# Reshaping a nanobody interface against SAS1032

An asparagine flanked by a pair of isoleucines and a second asparagine marks the centre of a largely helical site on SAS1032, a UPF0223 protein from Staphylococcus aureus. The binder is a 124-residue nanobody. All structures and outcomes here are computed predictions, not assay measurements.

Target sequence: MEYEYPIDLDWSNEEMISVINFFNHVEKYYESGVTAGDFMGAYKRFKEIVPAKAEEKQIFNTFEKSSGYNSYKAVQDVKTHSEEQRVTAKK

Starting binder: EVQLLESGGGEVQPGGSLRLSCAASGFTISDYYMSWYRQAPGKQREWVSIIFYFGLTLYAESVKGRFTISRDNAKNTLYLQMSSLRAEDTAVYYCARIKDGPAFSTEPSSVDYWGQGTLVTVKP

The two are predicted to dock like this:
Amino acid sequence: MEYEYPIDLDWSNEEMISVINFFNHVEKYYESGVTAGDFMGAYKRFKEIVPAKAEEKQIFNTFEKSSGYNSYKAVQDVKTHSEEQRVTAKK
Amino acid sequence: EVQLLESGGGEVQPGGSLRLSCAASGFTISDYYMSWYRQAPGKQREWVSIIFYFGLTLYAESVKGRFTISRDNAKNTLYLQMSSLRAEDTAVYYCARIKDGPAFSTEPSSVDYWGQGTLVTVKP
Repeated sequence: MEYEYPIDLDWSNEEMISVINFFNHVEKYYESGVTAGDFMGAYKRFKEIVPAKAEEKQIFNTFEKSSGYNSYKAVQDVKTHSEEQRVTAKK
Repeated sequence: EVQLLESGGGEVQPGGSLRLSCAASGFTISDYYMSWYRQAPGKQREWVSIIFYFGLTLYAESVKGRFTISRDNAKNTLYLQMSSLRAEDTAVYYCARIKDGPAFSTEPSSVDYWGQGTLVTVKP
């Protein structure tokens, strides 16, 4: 299975890895669950690369079109949990 | 227990091809980011390529267009197809499983399990 990830050709390999890692945590959140601390750590790295809210929204929409996963809702849900908690999307 | 067993290394002429294999046991390969690293004599171990959970791949600039990482989930095996080999590709190649966690990089500290390595020699 191959998703179209929203990548920017100006990103270094380290930046691409960090962005893809965040979206893989979103995928895990919906499919099997994540530890809240791991998810928010991945999100923090993503925000260091994509600090502007407008760009974040565009990138989240692009990923949702290809995957069906809502990254914004995932972040908002996971934020309400303590670092040790395992969080899975409601079905 | 986690094991990574590389094979397929050997000697090859410049411009030649080799396919490296890494048989994994003790875990399901598709549940992890899997990577290849290499170490030339007297140099630091350097990142070569990674395959992500869902199959996306990235490559170090020095190998892009010449190497292809892939996996066979049914055989629980990672591959590195190398072509257009050059003398500077001579190194011990390592299969690596990347730590689960909030962040990682191409640094070797991101790896939780290494294979033993397989030597690739590209003759002058």

Numbering is sequential along each chain and follows no antibody scheme. The binder's CDR2 loop covers target I17, I20 and N24, while CDR1 and CDR3 meet at target N21. Each mutant is built from and compared with the reference, the best design so far.

## Y53->E, Y59->S and A103->K

Should the binder carry Y53->E, Y59->S and A103->K, its predicted affinity holds steady. Binder Y53 rests against target N24 and K28 and hydrogen-bonds to the lysine, whereas E53 forms a salt bridge with it. S59 keeps the backbone hydrogen bond to target N13, and K103 loses alanine's contact with target R45. Gains and losses may cancel, and the start remains the reference.

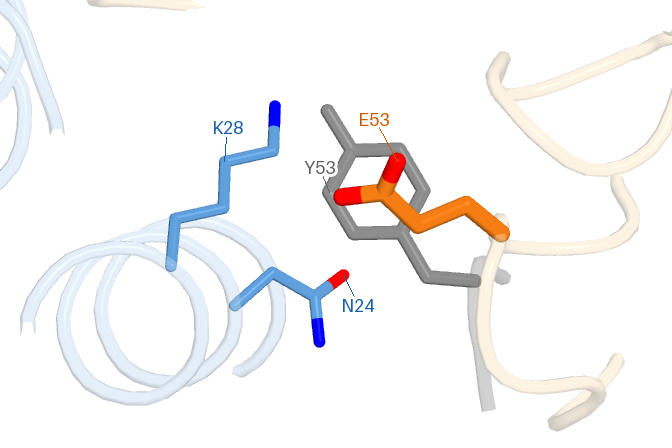
Y53->E beside target N24 and K28, with the old side chain gray, the new one orange and target residues blue. Throughout, dashed lines are the polar contacts of just the one model drawn; the text goes by what most predictions agree on, which may be fewer bonds.

## Y33->H

The Y33->H mutant is predicted to bind worse. In CDR1, Y33 both packs against and hydrogen-bonds to target N21. The shorter histidine may not reach as well, but the mutant has no reliable pose to confirm this.

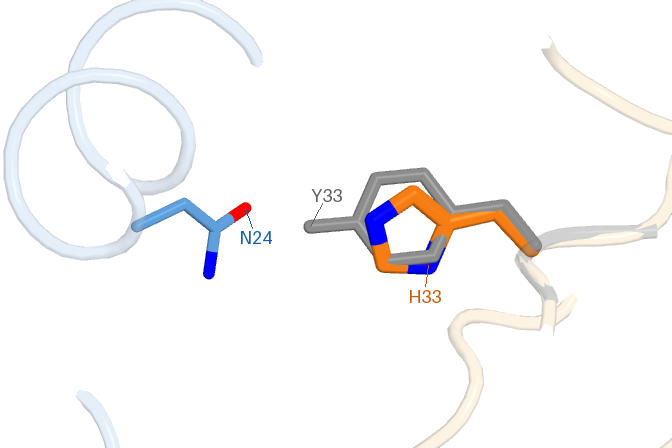
Y33->H near target N24, with the old binder overlaid on the new pose.

## F52->L, D100->N and P108->S

For F52->L, D100->N and P108->S, the computed verdict is an equivalent binder. In CDR2, leucine keeps phenylalanine's contact with target I20 but loses I17, which binder I50 picks up, perhaps in compensation. CDR3 positions 100 and 108 make no lasting target contact before or after.

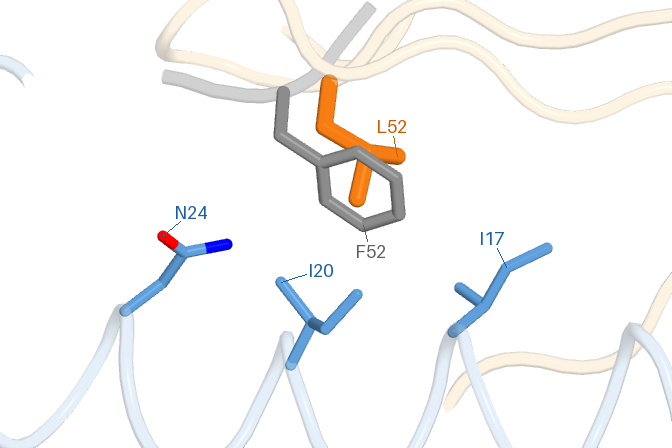
F52->L with target I17, I20 and N24.

## S105->D

With S105->D, predicted binding is about unchanged. This CDR3 serine only grazes target E14. Aspartate sets a negative charge beside that glutamate, and binder Y59 loses its backbone bond to target N13. Neither has an evident cost, perhaps because water screens the charges and the bond contributes little.

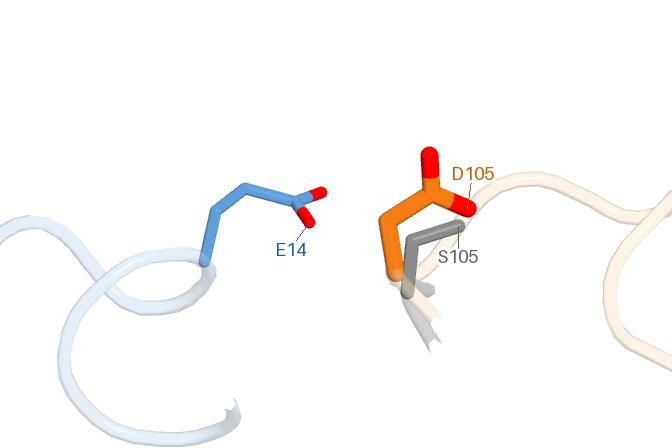
S105->D beside target E14.

## Y53->D, F54->W and T106->R

Modelling Y53->D, F54->W and T106->R gives severely impaired binding. In the reference, the two CDR2 rings cover target N24, E27 and K28, while T106 in CDR3 hydrogen-bonds to target E14. The new pose is uncertain, and this mutant alone cannot apportion the loss.

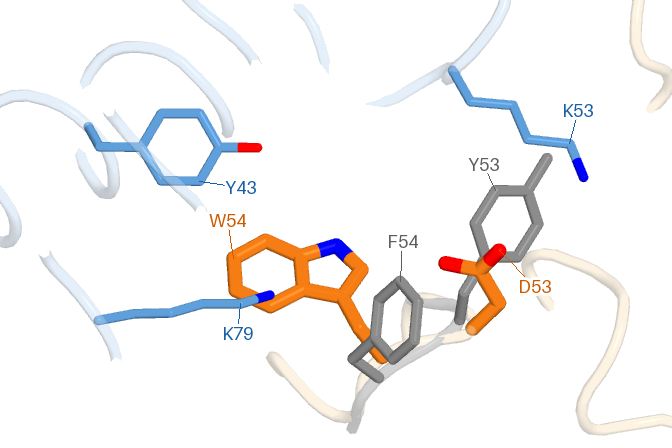
F54->W and Y53->D with target Y43, K53 and K79, the old binder overlaid on the new pose.

## D31->W, Y53->D and P102->N

With D31->W, Y53->D and P102->N in place, the binder is expected to bind far worse. Binder D31 only brushes target K28, which Y53 engages directly. P102 lies against target D38 and G41, and its backbone bonds to N21 and A42. Losing proline's rigidity could unsettle CDR3, but no replacement is isolated and no dependable pose emerges.

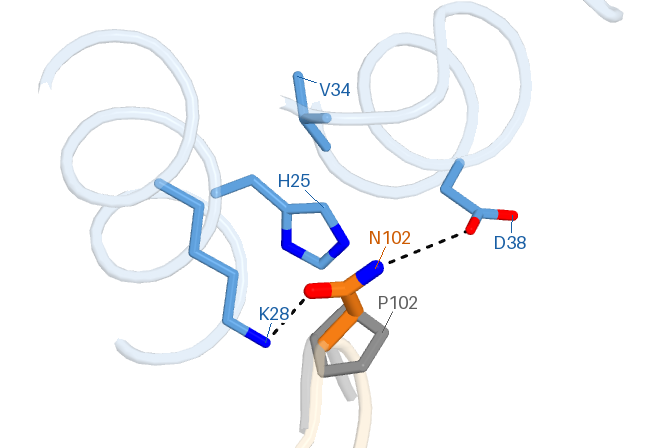
P102->N with target H25, K28, V34 and D38, the old binder overlaid on the new pose.

## Y53->N, Y59->H and A103->V

Should the binder carry Y53->N, Y59->H and A103->V, its predicted affinity falls. The original residues contact target N24 and K28, N13, and R45, respectively; their successors cannot be placed reliably. Asparagine, like aspartate, may be too short at position 53 to engage target K28, although the other replacements could equally be responsible.

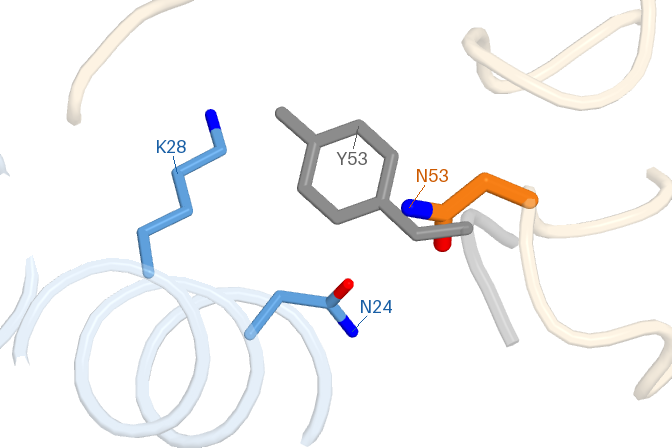
Y53->N with target N24 and K28.

## T106->Y

For the T106->Y mutant, the modelled interface binds far worse. Threonine nestles against target E14 and hydrogen-bonds to it through both backbone and side chain. Tyrosine carries its hydroxyl beyond a bulky ring and probably cannot reproduce that close fit, though its pose is unresolved.

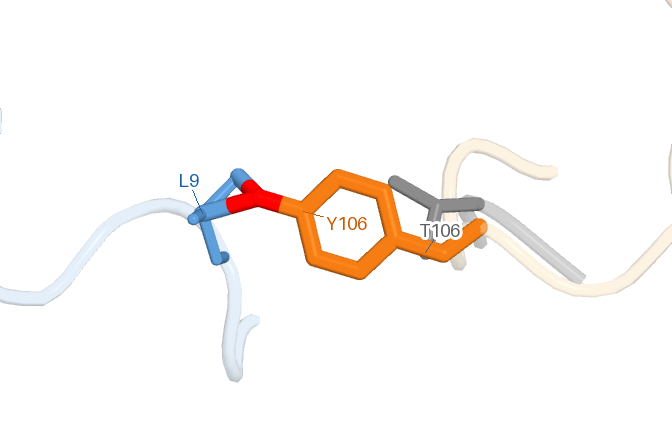
T106->Y near target L9, with the old binder overlaid on the new pose.

## T106->R

For T106->R, the computed verdict is a greatly impaired binder. Arginine could in principle pair with target E14, yet no trustworthy pose replaces threonine's hydrogen bonds. As with tyrosine, size is the likely problem. This replacement could by itself account for the loss in the earlier triple mutant containing it.

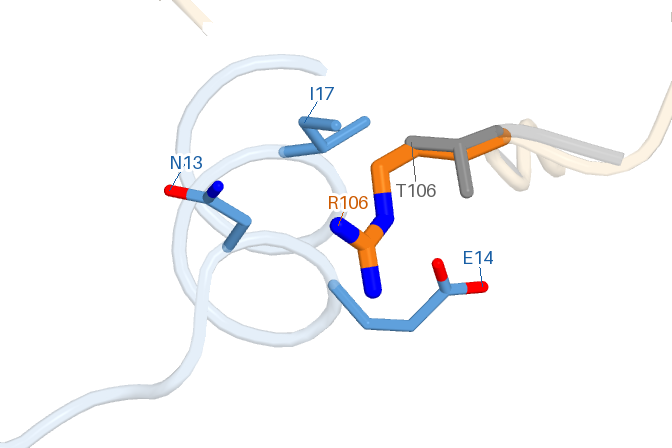
T106->R with target N13, E14 and I17.

## Y59->K

With Y59->K, predicted binding is level with the reference, which is still the start. The backbone bond to target N13 fades to a glancing contact, and binder A103 and F104 lose their packing against target R45 and I17, respectively. These contacts appear dispensable here.

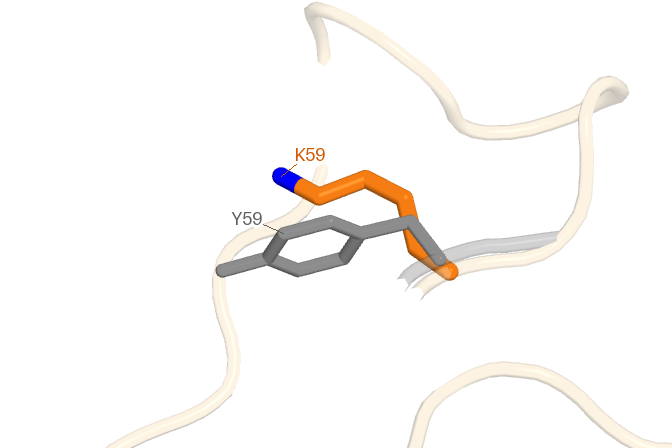
Y59->K, with no target residue close enough to draw.

## L56->N

Modelling L56->N gives improved binding, and this mutant becomes the reference. Asparagine keeps leucine's packing against target Y5 and I20, while the backbones of binder Y53 and F54 gain hydrogen bonds to target N24. A polar residue of similar size may help CDR2 settle beside that target amide.

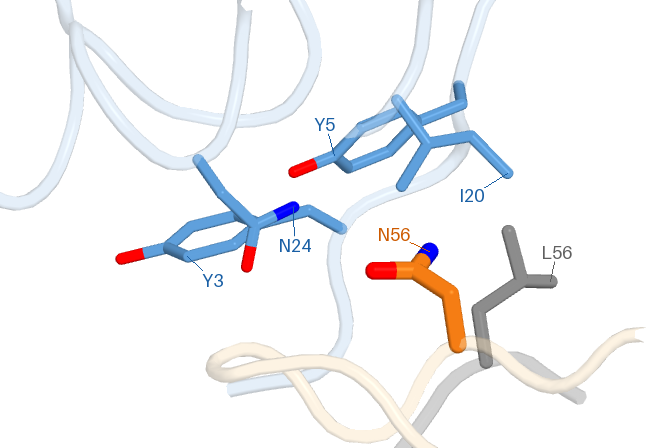
L56->N with target Y3, Y5, I20 and N24.

## Y33->N, L58->Y and G101->Q

With Y33->N, L58->Y and G101->Q in place, the binder is expected to bind far worse. In the reference, Y33 hydrogen-bonds to target N21, L58 fits against hydrophobic target M16, I17 and I20, and G101 skims target H25 and D38. Shortening the first and enlarging the others could remove a bond and cause crowding, but the uncertain pose leaves the cause open.

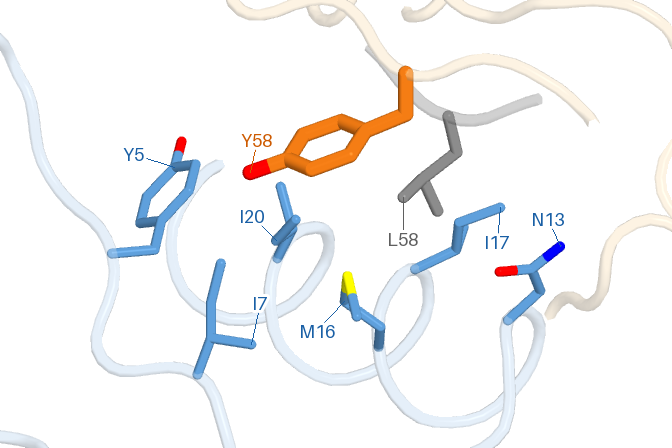
L58->Y with target Y5, I7, N13, M16, I17 and I20.

## N56->H

Should the binder carry N56->H, its predicted affinity holds steady, so N56 stays. Histidine also lies against target Y5 and I20, although binder Y33 loses its packing, and F54 its backbone bond, with target N24. Polarity at position 56 may therefore matter more than that particular bond.

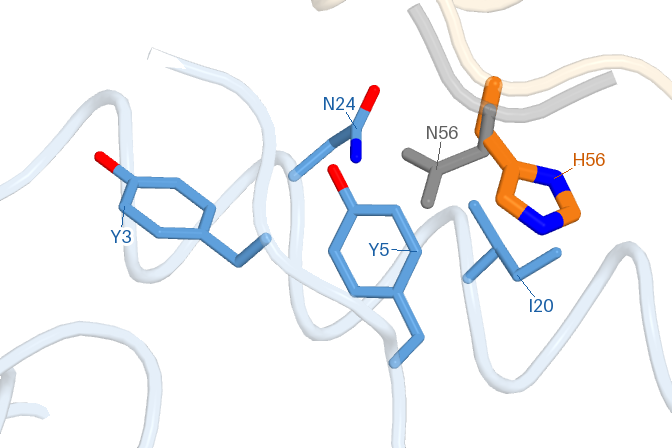
N56->H with target Y3, Y5, I20 and N24.

## Y53->Q

For the Y53->Q mutant, the modelled interface binds better, and Q53 joins N56 in the reference. Glutamine keeps the backbone bond to target N24 and trades the ring's packing for a hydrogen bond to target K28. Binder F52 also gains contact with N24. A flexible amide of this length seems well suited to meeting the lysine.

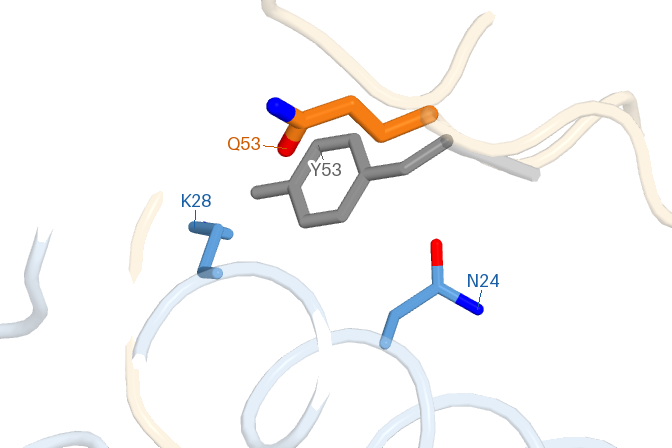
Y53->Q with target N24 and K28.

## Q53->W, F54->Y and S105->K

For Q53->W, F54->Y and S105->K, the computed verdict is an equivalent binder, and none is kept. W53 spreads over target N24, H25 and K28 but lacks glutamine's bond to the lysine. Y54 bonds to the backbone of target K28, and K105 meets target E14 while approaching the like charge of R45. Contacts lost by binder Y33, F52 and Y59 may offset the added packing.

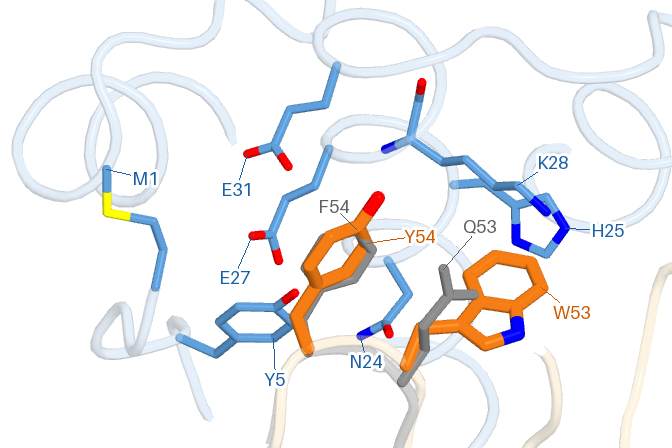
F54->Y and Q53->W with target residues including N24, H25, E27, K28 and E31.

## Q53->Y, F54->K and F104->V

With Q53->Y, F54->K and F104->V, predicted binding improves on the reference, and all three are kept. Where F54 lies across target N24, E27, K28 and E31, K54 contacts target Y3 and E27 and forms a salt bridge with E31. Y53 packs against and hydrogen-bonds to target K28, and V104 retains phenylalanine's contacts with target I17 and N21.

Binder Y33 and G101 gain hydrogen bonds to target N24 and N21, respectively, while N56 loses its hold on target I20 and N24. Matching lysine to an acidic patch is a plausible explanation, but no mutant isolates it.

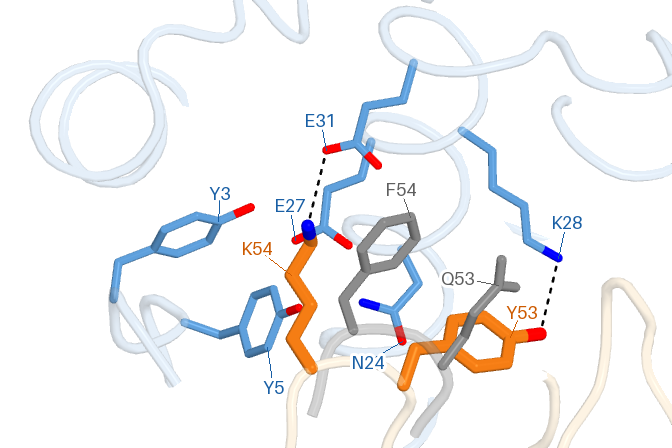
F54->K and Q53->Y with target Y3, Y5, N24, E27, K28 and E31.

## The resulting design

The best design differs from the start by F54->K, L56->N and F104->V. It is predicted to bind far better, with a confidently modelled interface.

Final binder: EVQLLESGGGEVQPGGSLRLSCAASGFTISDYYMSWYRQAPGKQREWVSIIFYKGNTLYAESVKGRFTISRDNAKNTLYLQMSSLRAEDTAVYYCARIKDGPAVSTEPSSVDYWGQGTLVTVKP

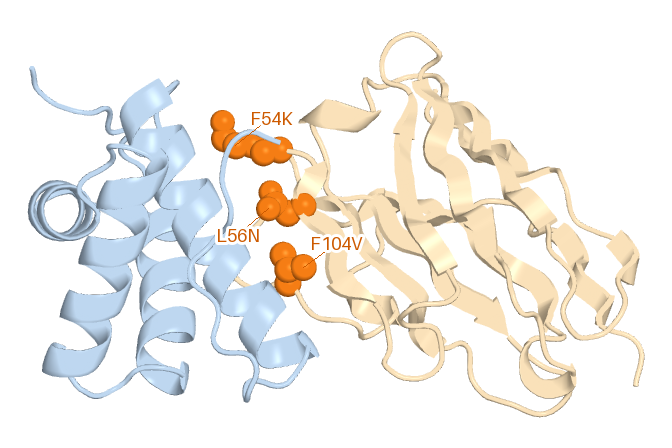
The final complex, with the target pale blue, the binder pale orange and side chains that differ from the start as orange spheres.

## What this target wants

The predictions favor a compact threonine at binder position 106 against target E14, and tyrosine at 33 against target N21 and N24. Hydrophobic residues at 52, 58 and 104 cover the target's M16, I17 and I20 patch, and the backbone of binder G101 and P102 engages target N21.

In CDR2, they favor a polar residue at 56, a side chain at 53 long enough to engage target K28, and, less certainly, lysine at 54 facing target E31. Positions 59 and 105 appear tolerant. The predictions argue against bulky residues at 106 and histidine at 33. Short side chains at 53, larger ones at 58 or 101, and loss of P102 also warrant caution, though that evidence comes only from combined replacements.